Nanobody variants against a PEGA domain-containing protein

The target is a PEGA domain-containing protein from Pseudomonadota, possibly a single domain of it. The site lies mostly on its strands and the adjoining loops.

Target sequence: MNKGVTLLLVTGAFIGSMLTEGCTQMPTEKQSVSDMRPQISFKADGNRAQSSRVIVDGLDMGVVSDFIDGKSAVRVLPGTHIVSVISDTGVLLTEKVYLGDGVSRSFIVK

Starting nanobody: EVQLVESGGGLVQPGGSLRLSCAASGFTFSRSFMSWVRQAPGKGLEWVATILSDGSFIDYVDSVKGRFTISRDNAKKSLYLQMNSLRAEDTAVYYCARAFYKDLEGYYRGQGTLVTVSS

The predicted pose of the binder on its target:
């Protein structure tokens, strides 16, 4: 299970990070409970991967470089989604994934 | 509210040509990844061709490469399939589809248009 990936903040939970104890972010994040929609982001190196198109449930959301892990994300409703990344040379990935509230999922685009 | 209406099917002899059209409404066609799929009698759905929202990526199943051409007109919200050098094995109901890859459930397609290739 990759739920622990969001806990990589040195011990898992973003709030529980031993490096970030008194940041004002933590109170703000707790107050923002209403926006718990799943997030989709990407890790990509190289021009081809970064310029590829992100398709979620059949909609062209933009380019991979707009949704780099740690910087920005596509927000979706909870549930099952089909995520595709398409380059000028072909389909780089297509995955059917279930995403629940509060989940952040990052895809590696080679 | 999403509607896809296919047209242009018919009976044609082997070696003939047909041009299929799909009129789209109820969604942002210019941002949609679009495909043609087909279903031969007694068979499952087969992906035929795909075109990206701006036309910068196009792909075909191997059996139709060089014979079929997918195109789109975003201003008219229309998708097209030019089918040349038709063969009996191209006989199928052809569907216009939004976002068809391996999992057809939960995505929209039209009612289909029948193409029959027969001597």
């Amino acid at each position: 299970m990759n739920k622990g990936v969001t806990l990589l903040l040195v011990t898992g939970a973003f709030i529980g990070s031993m490096l970030t104890e008194g940041c004002t972010q933590m109170p703000t994040e707790k107050q923002s409970v209403s926006d718990m929609r799943p997030q989709i982001s990407f890790k990509a190196d190289g021009n081809r991967a970064q310029s590829s198109r992100v398709i979620v449930d059949g909609l062209d959301m933009g380019v991979v470089s707009d949704f780099i892990d740690g910087k920005s994300a596509v927000r979706v409703l909870p549930g099952t989604h089909i995520v595709s990344v398409i380059s000028d040379t072909g389909v780089l990935l297509t995955e059917k994934v279930y995403l629940g509230d509060g989940v952040s999922r990052s895809f590696i685009v080679k | 509210e999403v509607q896809l209406v296919e047209s242009g099917g018919g009976l044609v002899q082997p070696g003939g040509s047909l041009r299929l059209s799909c009129a789209a409404s109820g969604f942002t066609f210019s941002r949609s990844f679009m495909s043609w799929v087909r279903q031969a009698p007694g068979k499952g759905l087969e992906w035929v061709a795909t075109i990206l929202s701006d036309g910068s990526f196009i792909d075909y199943v191997d059996s139709v490469k060089g014979r079929f051409t997918i195109s789109r007109d975003n201003a008219k919200k229309s998708l097209y399939l030019q089918m040349n050098s038709l063969r009996a094995e191209d006989t199928a109901v052809y569907y216009c589809a939004r976002a068809f890859y391996k999992d057809l459930e939960g995505y929209y397609r039209g009612q289909g248009t029948l193409v029959t290739v027969s001597s």

On the target, I55, L59, I82, I86 and V91 offer hydrophobic surface, with R53, D57, D60 and S84 as polar neighbours. Numbering runs sequentially along each chain and follows no antibody scheme. All structures and binding effects here come from computation, and none is measured.

At the start, the binder's CDR1 makes backbone-to-backbone hydrogen bonds from R31 to target D60 and from F33 to target G58. In CDR2, S53 hydrogen-bonds to target D60, D54 forms a salt bridge with target R53, and L52 and F57 cover hydrophobic side chains. CDR3 sets Y101 against target V91 and Y107 against target D57 and I82. Each step is compared with the parent, meaning the best design so far.

The first step is S56D in CDR2, and its predicted effect is negative. Binder S56 only grazes target R53. An aspartate might be expected to pair with that arginine, but the variant cannot be placed reliably on the target, so the contacts offer no explanation.

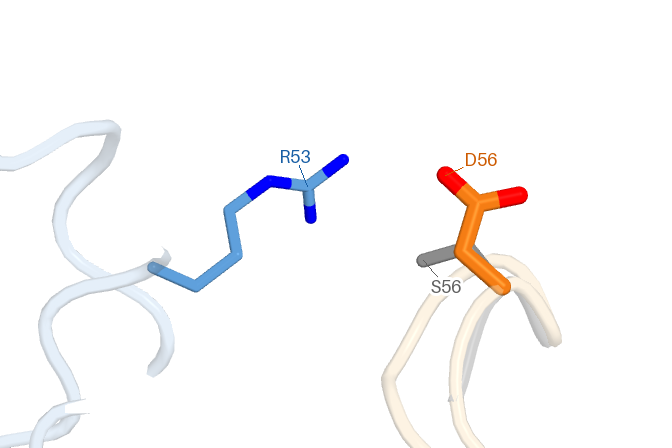
S56D near target R53, with the variant laid onto the parent's pose, the old side chain gray, the new one orange and the target blue. Here and below, any dashes link polar atoms that lie close in one sampled model; some don't hold up in repeat predictions, and the text doesn't count them.

F57T/R98E is less likely to bind, by the model. In the parent, F57 lies against target I86, G90 and V91, while R98 in CDR3 just reaches target D57. The variant has no dependable pose. Losing the ring and putting an acid near an aspartate are both plausible costs, which this step cannot separate.

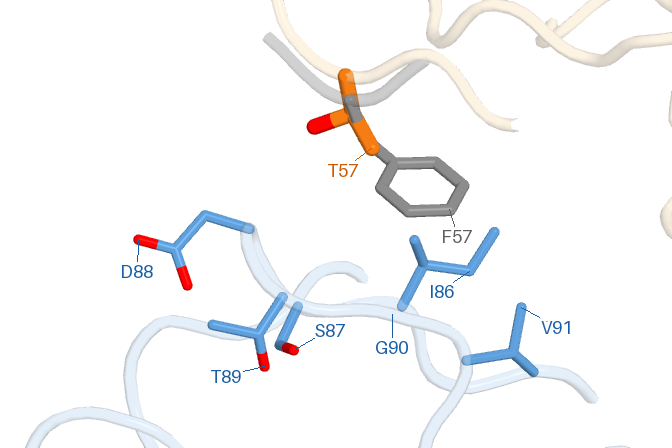
F57T, laid onto the parent's pose, with target I86 through V91.

S32A/F33L changes adjacent CDR1 residues, and the predicted effect is positive. A32 brushes target G58 and L59 as the serine does. L33 keeps the packing against target I55 and the backbone bond to G58 but gives up I86, and binder R98 now rests on target L59. Leucine may fit this spot more easily than a ring, though either edit could be responsible. This variant becomes the parent.

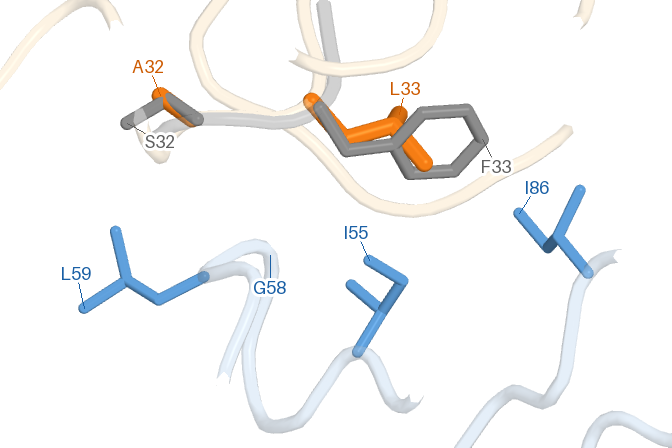
S32A and F33L with target I55, G58, L59 and I86.

With L33E/Y101L, the model makes the design far less likely to bind. The parent uses L33 to cover target I55 and Y101 to cover target V91, and no trustworthy pose emerges once both are replaced. Burying a carboxylate against isoleucine is probably costly, but the loss of the tyrosine may contribute too.

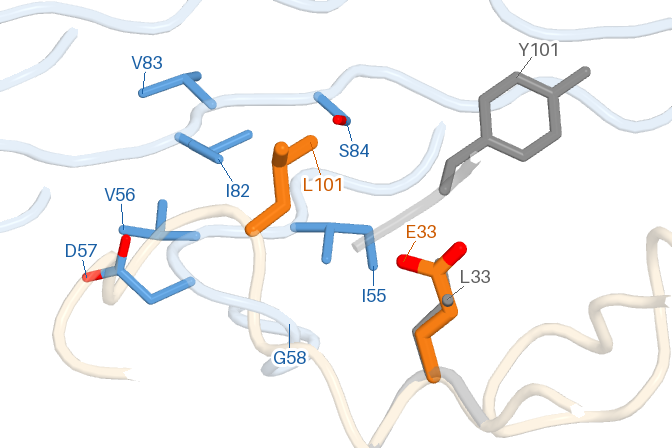
L33E and Y101L, laid onto the parent's pose, with target I55 through G58 and I82 through S84.

S53A in CDR2 has a negative predicted effect. The binder's serine sits against target D60 and hydrogen-bonds to it, whereas alanine has no hydroxyl and hardly meets it. The salt bridge from binder D54 to target R53 also disappears. A small donor facing the carboxylate seems to help hold this loop in place.

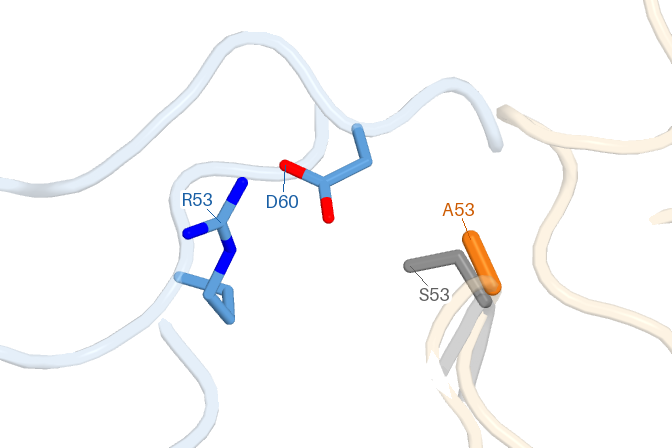
S53A with target R53 and D60.

Y101D in CDR3 leaves the nanobody less likely to bind, by the model. The tyrosine's packing against target V91 gives way to a faint touch on target I82. A short, charged side chain is presumably a poor substitute for a ring on this nonpolar surface.

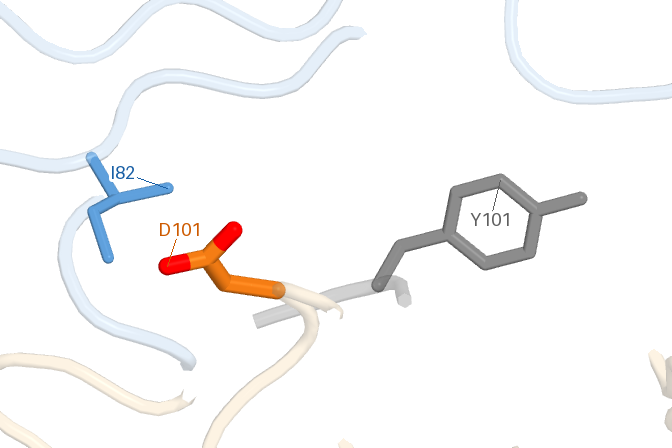
Y101D near target I82, with the parent laid onto the new pose.

For F100N/Y107N, both in CDR3, the predicted effect is positive. F100 contacts only target I82, while N100 fits against target D57, G58 and I82 and hydrogen-bonds to S84 and the I82 backbone. N107 loses the tyrosine's contact with target D57 and finds no lasting replacement. Elsewhere, binder D103 settles against target I82, and binder D54 loses its salt bridge to target R53. Closer seating around position 100 may outweigh these losses, although neither edit is tested alone. Both pass into the new parent.

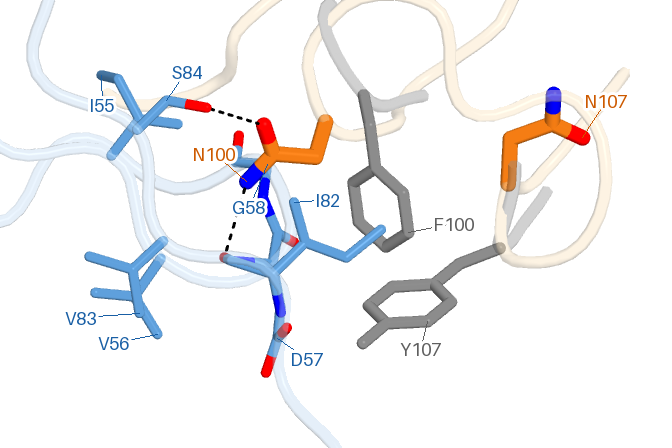
F100N and Y107N with target I55 through G58 and I82 through S84.

S53F is less likely to bind than this parent, according to the model. The ring lies against target R53 and D60 but cannot supply the serine's hydrogen bond, and binder L52 loses contact with target R53. Since alanine also falls short here, the hydroxyl probably matters more than added surface.

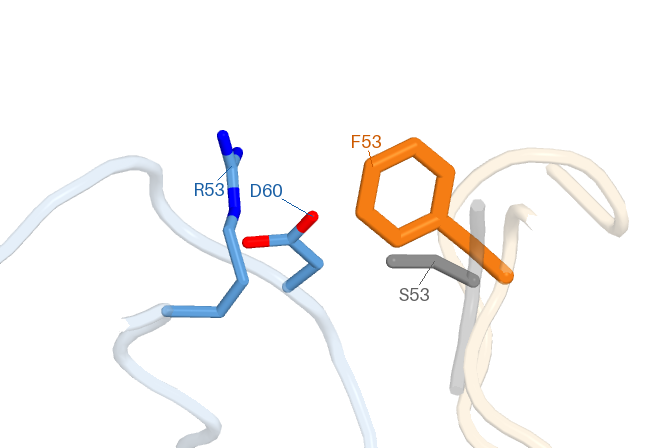
S53F with target R53 and D60.

R31P/S56N has a strongly negative predicted effect. P31 retains the backbone-to-backbone bond with target D60 but lacks the arginine's additional hydrogen bond to that backbone. Binder position 56 trades a marginal contact with target D88 for one with target R53, and binder L52 comes off target I86. Proline may also constrain CDR1 unfavorably, but the drop cannot be assigned to one edit.

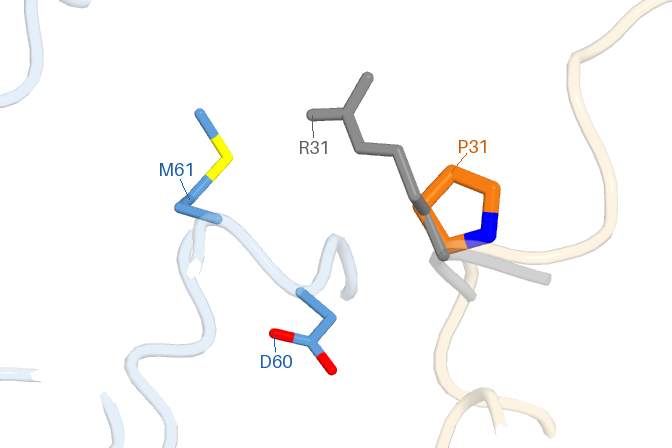
R31P with target D60 and M61.

By the model, L52Y/N100S is far less likely to bind. In the parent, L52 nestles among target R53, I55 and I86, and N100 hydrogen-bonds to target I82 and S84. Tyrosine may be too bulky for the first spot, and serine may fill the second poorly. The variant's placement is too uncertain to confirm either idea.

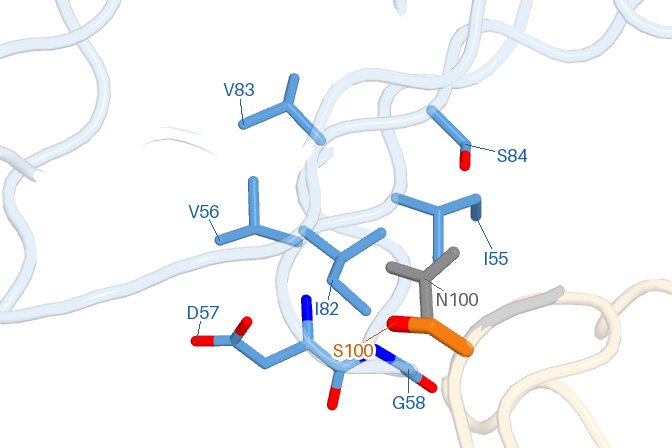
N100S, laid onto the parent's pose, with target I55 through G58 and I82 through S84.

The predicted effect of A32N/F57Y is strongly negative. The edited residues' own contacts do not explain it, since N32 still skims target G58 and L59, and Y57 still covers target I86, G90 and V91. Further away, binder R98 leaves target L59, and binder N100 exchanges its hydrogen bonds with target I82 and S84 for one to the G58 backbone. Binder D54 regains its salt bridge with target R53. The added polar groups may subtly reseat the loops.

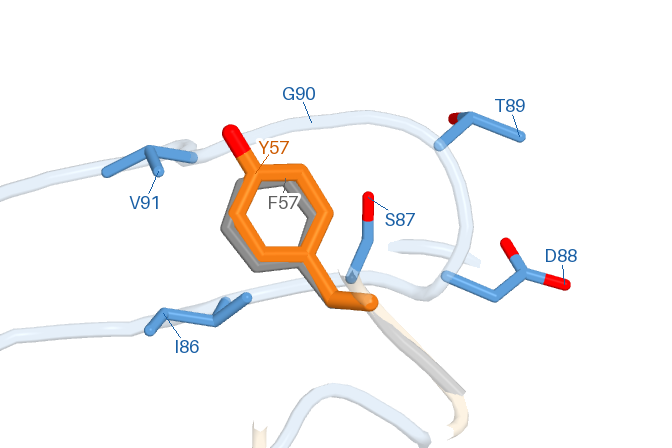
F57Y with target I86 through V91, the parent laid onto the new pose.

L52F/R98N makes the design far less likely to bind in the model, and no reliable pose is found. It replaces both the leucine among target R53, I55 and I86 and the arginine lying on target L59. As with tyrosine, a ring at binder position 52 may crowd the site, but each aromatic comes with a second edit that could share the blame.

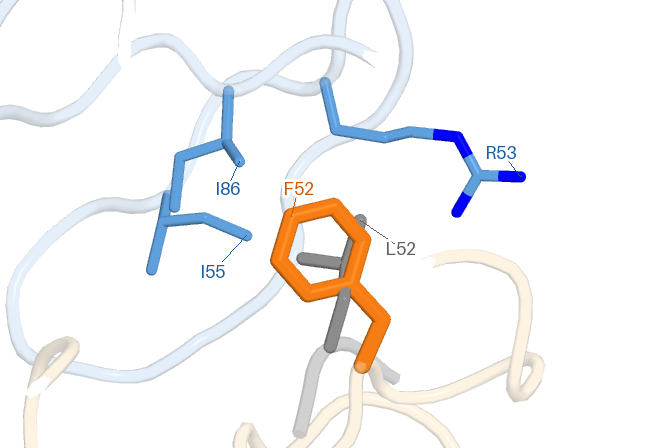
L52F with target R53, I55 and I86.

N100P has a positive predicted effect. Proline keeps the packing against target D57 and I82 while giving up the asparagine's hydrogen bonds and its contact with target G58. Those bonds are evidently dispensable in the model. A compact ring that restricts the backbone may hold CDR3 in a suitable shape, with no polar group to bury beside the isoleucine. P100 is carried forward in the parent.

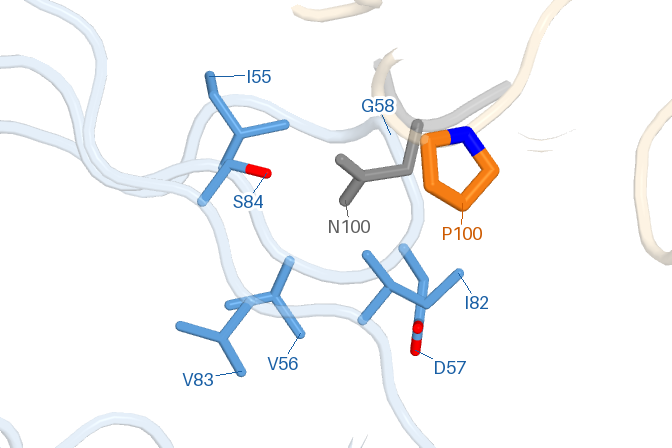
N100P with target I55 through G58 and I82 through S84.

F57L/P100F is less likely to bind, by the model, and the pose shifts. L57 meets target D88 instead of I86, G90 and V91, and F100 has no stable contact in place of the proline's. Binder L52 leaves target I55 and I86, and binder L33 no longer presses on target G58. New contacts link binder D54, R98 and Y101 to target R53, the D57 backbone and I86, respectively, but apparently do not repay the lost packing.

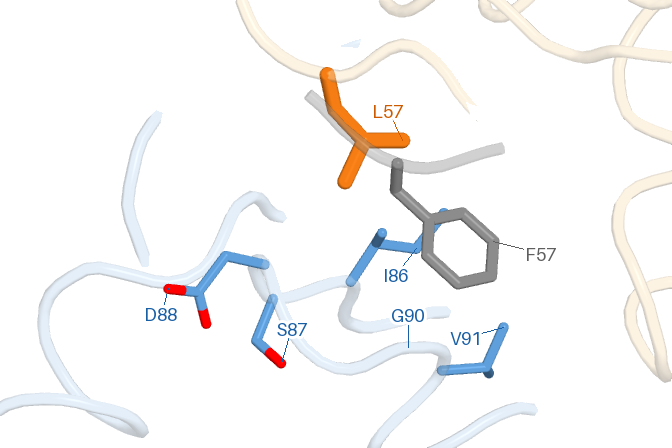
F57L with target I86, S87, D88, G90 and V91.

For A99G in CDR3, the predicted effect is about neutral. Either residue makes only glancing contact with target G58. Binder R98 loses its packing against target L59, which suggests that this contact and the alanine's methyl group are both minor. The parent keeps A99.

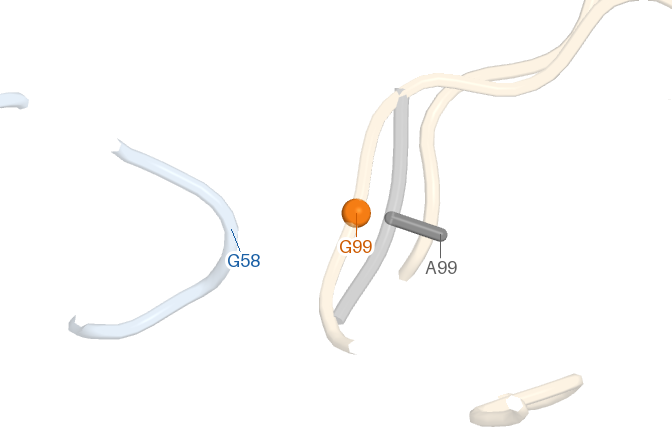
A99G near target G58, with the parent laid onto the new pose.

F57N on its own is far less likely to bind, by the model. Asparagine still touches target I86 and adds a hydrogen bond to the backbone of target S87, but it lets go of G90 and V91. Binder L52 also loses target I55. This single edit suggests that broad nonpolar coverage is worth more here than a new polar bond.

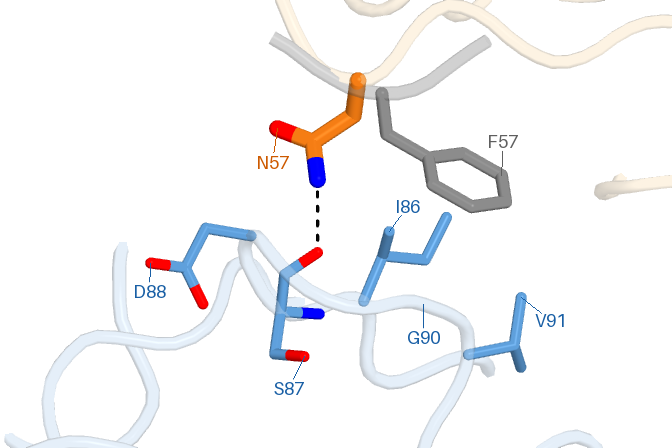
F57N with target I86, S87, D88, G90 and V91.

L33S/P100A shrinks a side chain in each of CDR1 and CDR3, with a strongly negative predicted effect. S33 keeps its backbone bond and packing with target G58 but no longer reaches I55. A100 retains target I82 and loses D57, and binder S53 stops packing against target D60. Backbone pairing seems insufficient without the surrounding side-chain fit, though each edit's share is unknown.

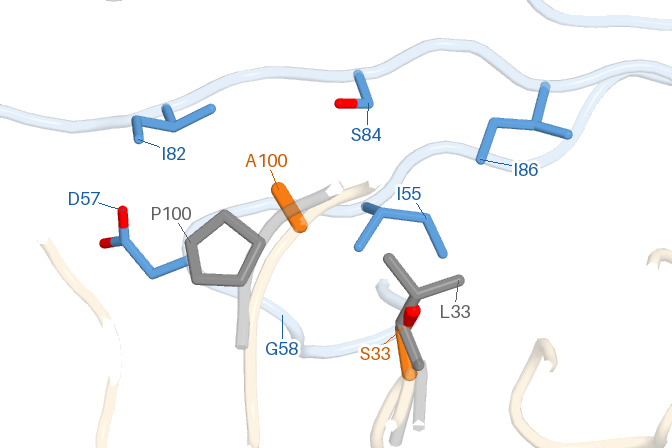
L33S and P100A with target I55, D57, G58, I82, S84 and I86.

The best design overall is the parent that results from N100P, which differs from the start by S32A/F33L/F100P/Y107N. By the model it is far more likely to bind than the start, and its interface is predicted with confidence.

Final nanobody: EVQLVESGGGLVQPGGSLRLSCAASGFTFSRALMSWVRQAPGKGLEWVATILSDGSFIDYVDSVKGRFTISRDNAKKSLYLQMNSLRAEDTAVYYCARAPYKDLEGNYRGQGTLVTVSS

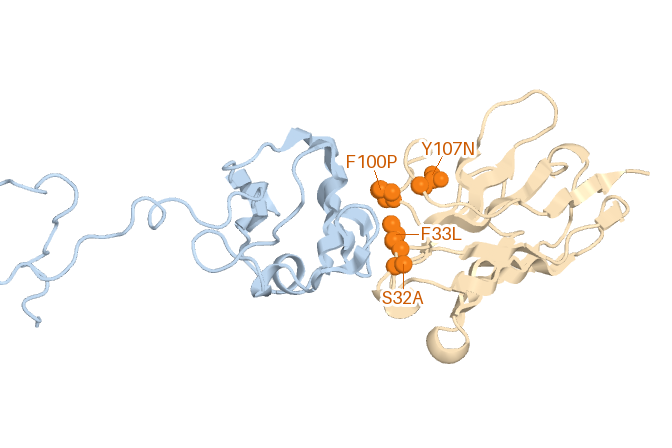
The whole final complex, with the target pale blue, the binder pale orange and the side chains that differ from the start as orange spheres.

The predictions favor a binder that pairs its CDR1 backbone with target G58 and D60 and covers the nearby hydrophobic surface with well-fitted side chains. That means leucine at 33 on target I55, leucine at 52 among target R53, I55 and I86, and phenylalanine at 57 across target I86, G90 and V91. Position 53 favors a small hydrogen-bond donor for target D60. In CDR3, proline at 100 suits target D57 and I82, and tyrosine at 101 suits target V91. Binder R31, R98, D103 and E105 complete the interface at target D60, L59, I82 and K96, respectively, the last through a salt bridge.

Single edits give the clearest guidance, and they argue against removing the hydroxyl at binder position 53, putting asparagine at 57, or introducing aspartate at 56 or 101. Paired edits add more tentative warnings against polar residues at 33, aromatics at 52, proline at 31 and even tyrosine at 57. The salt bridge to target R53 appears optional, and on this site the predictions generally favor preserving snug hydrophobic packing over trading it for extra polar contacts.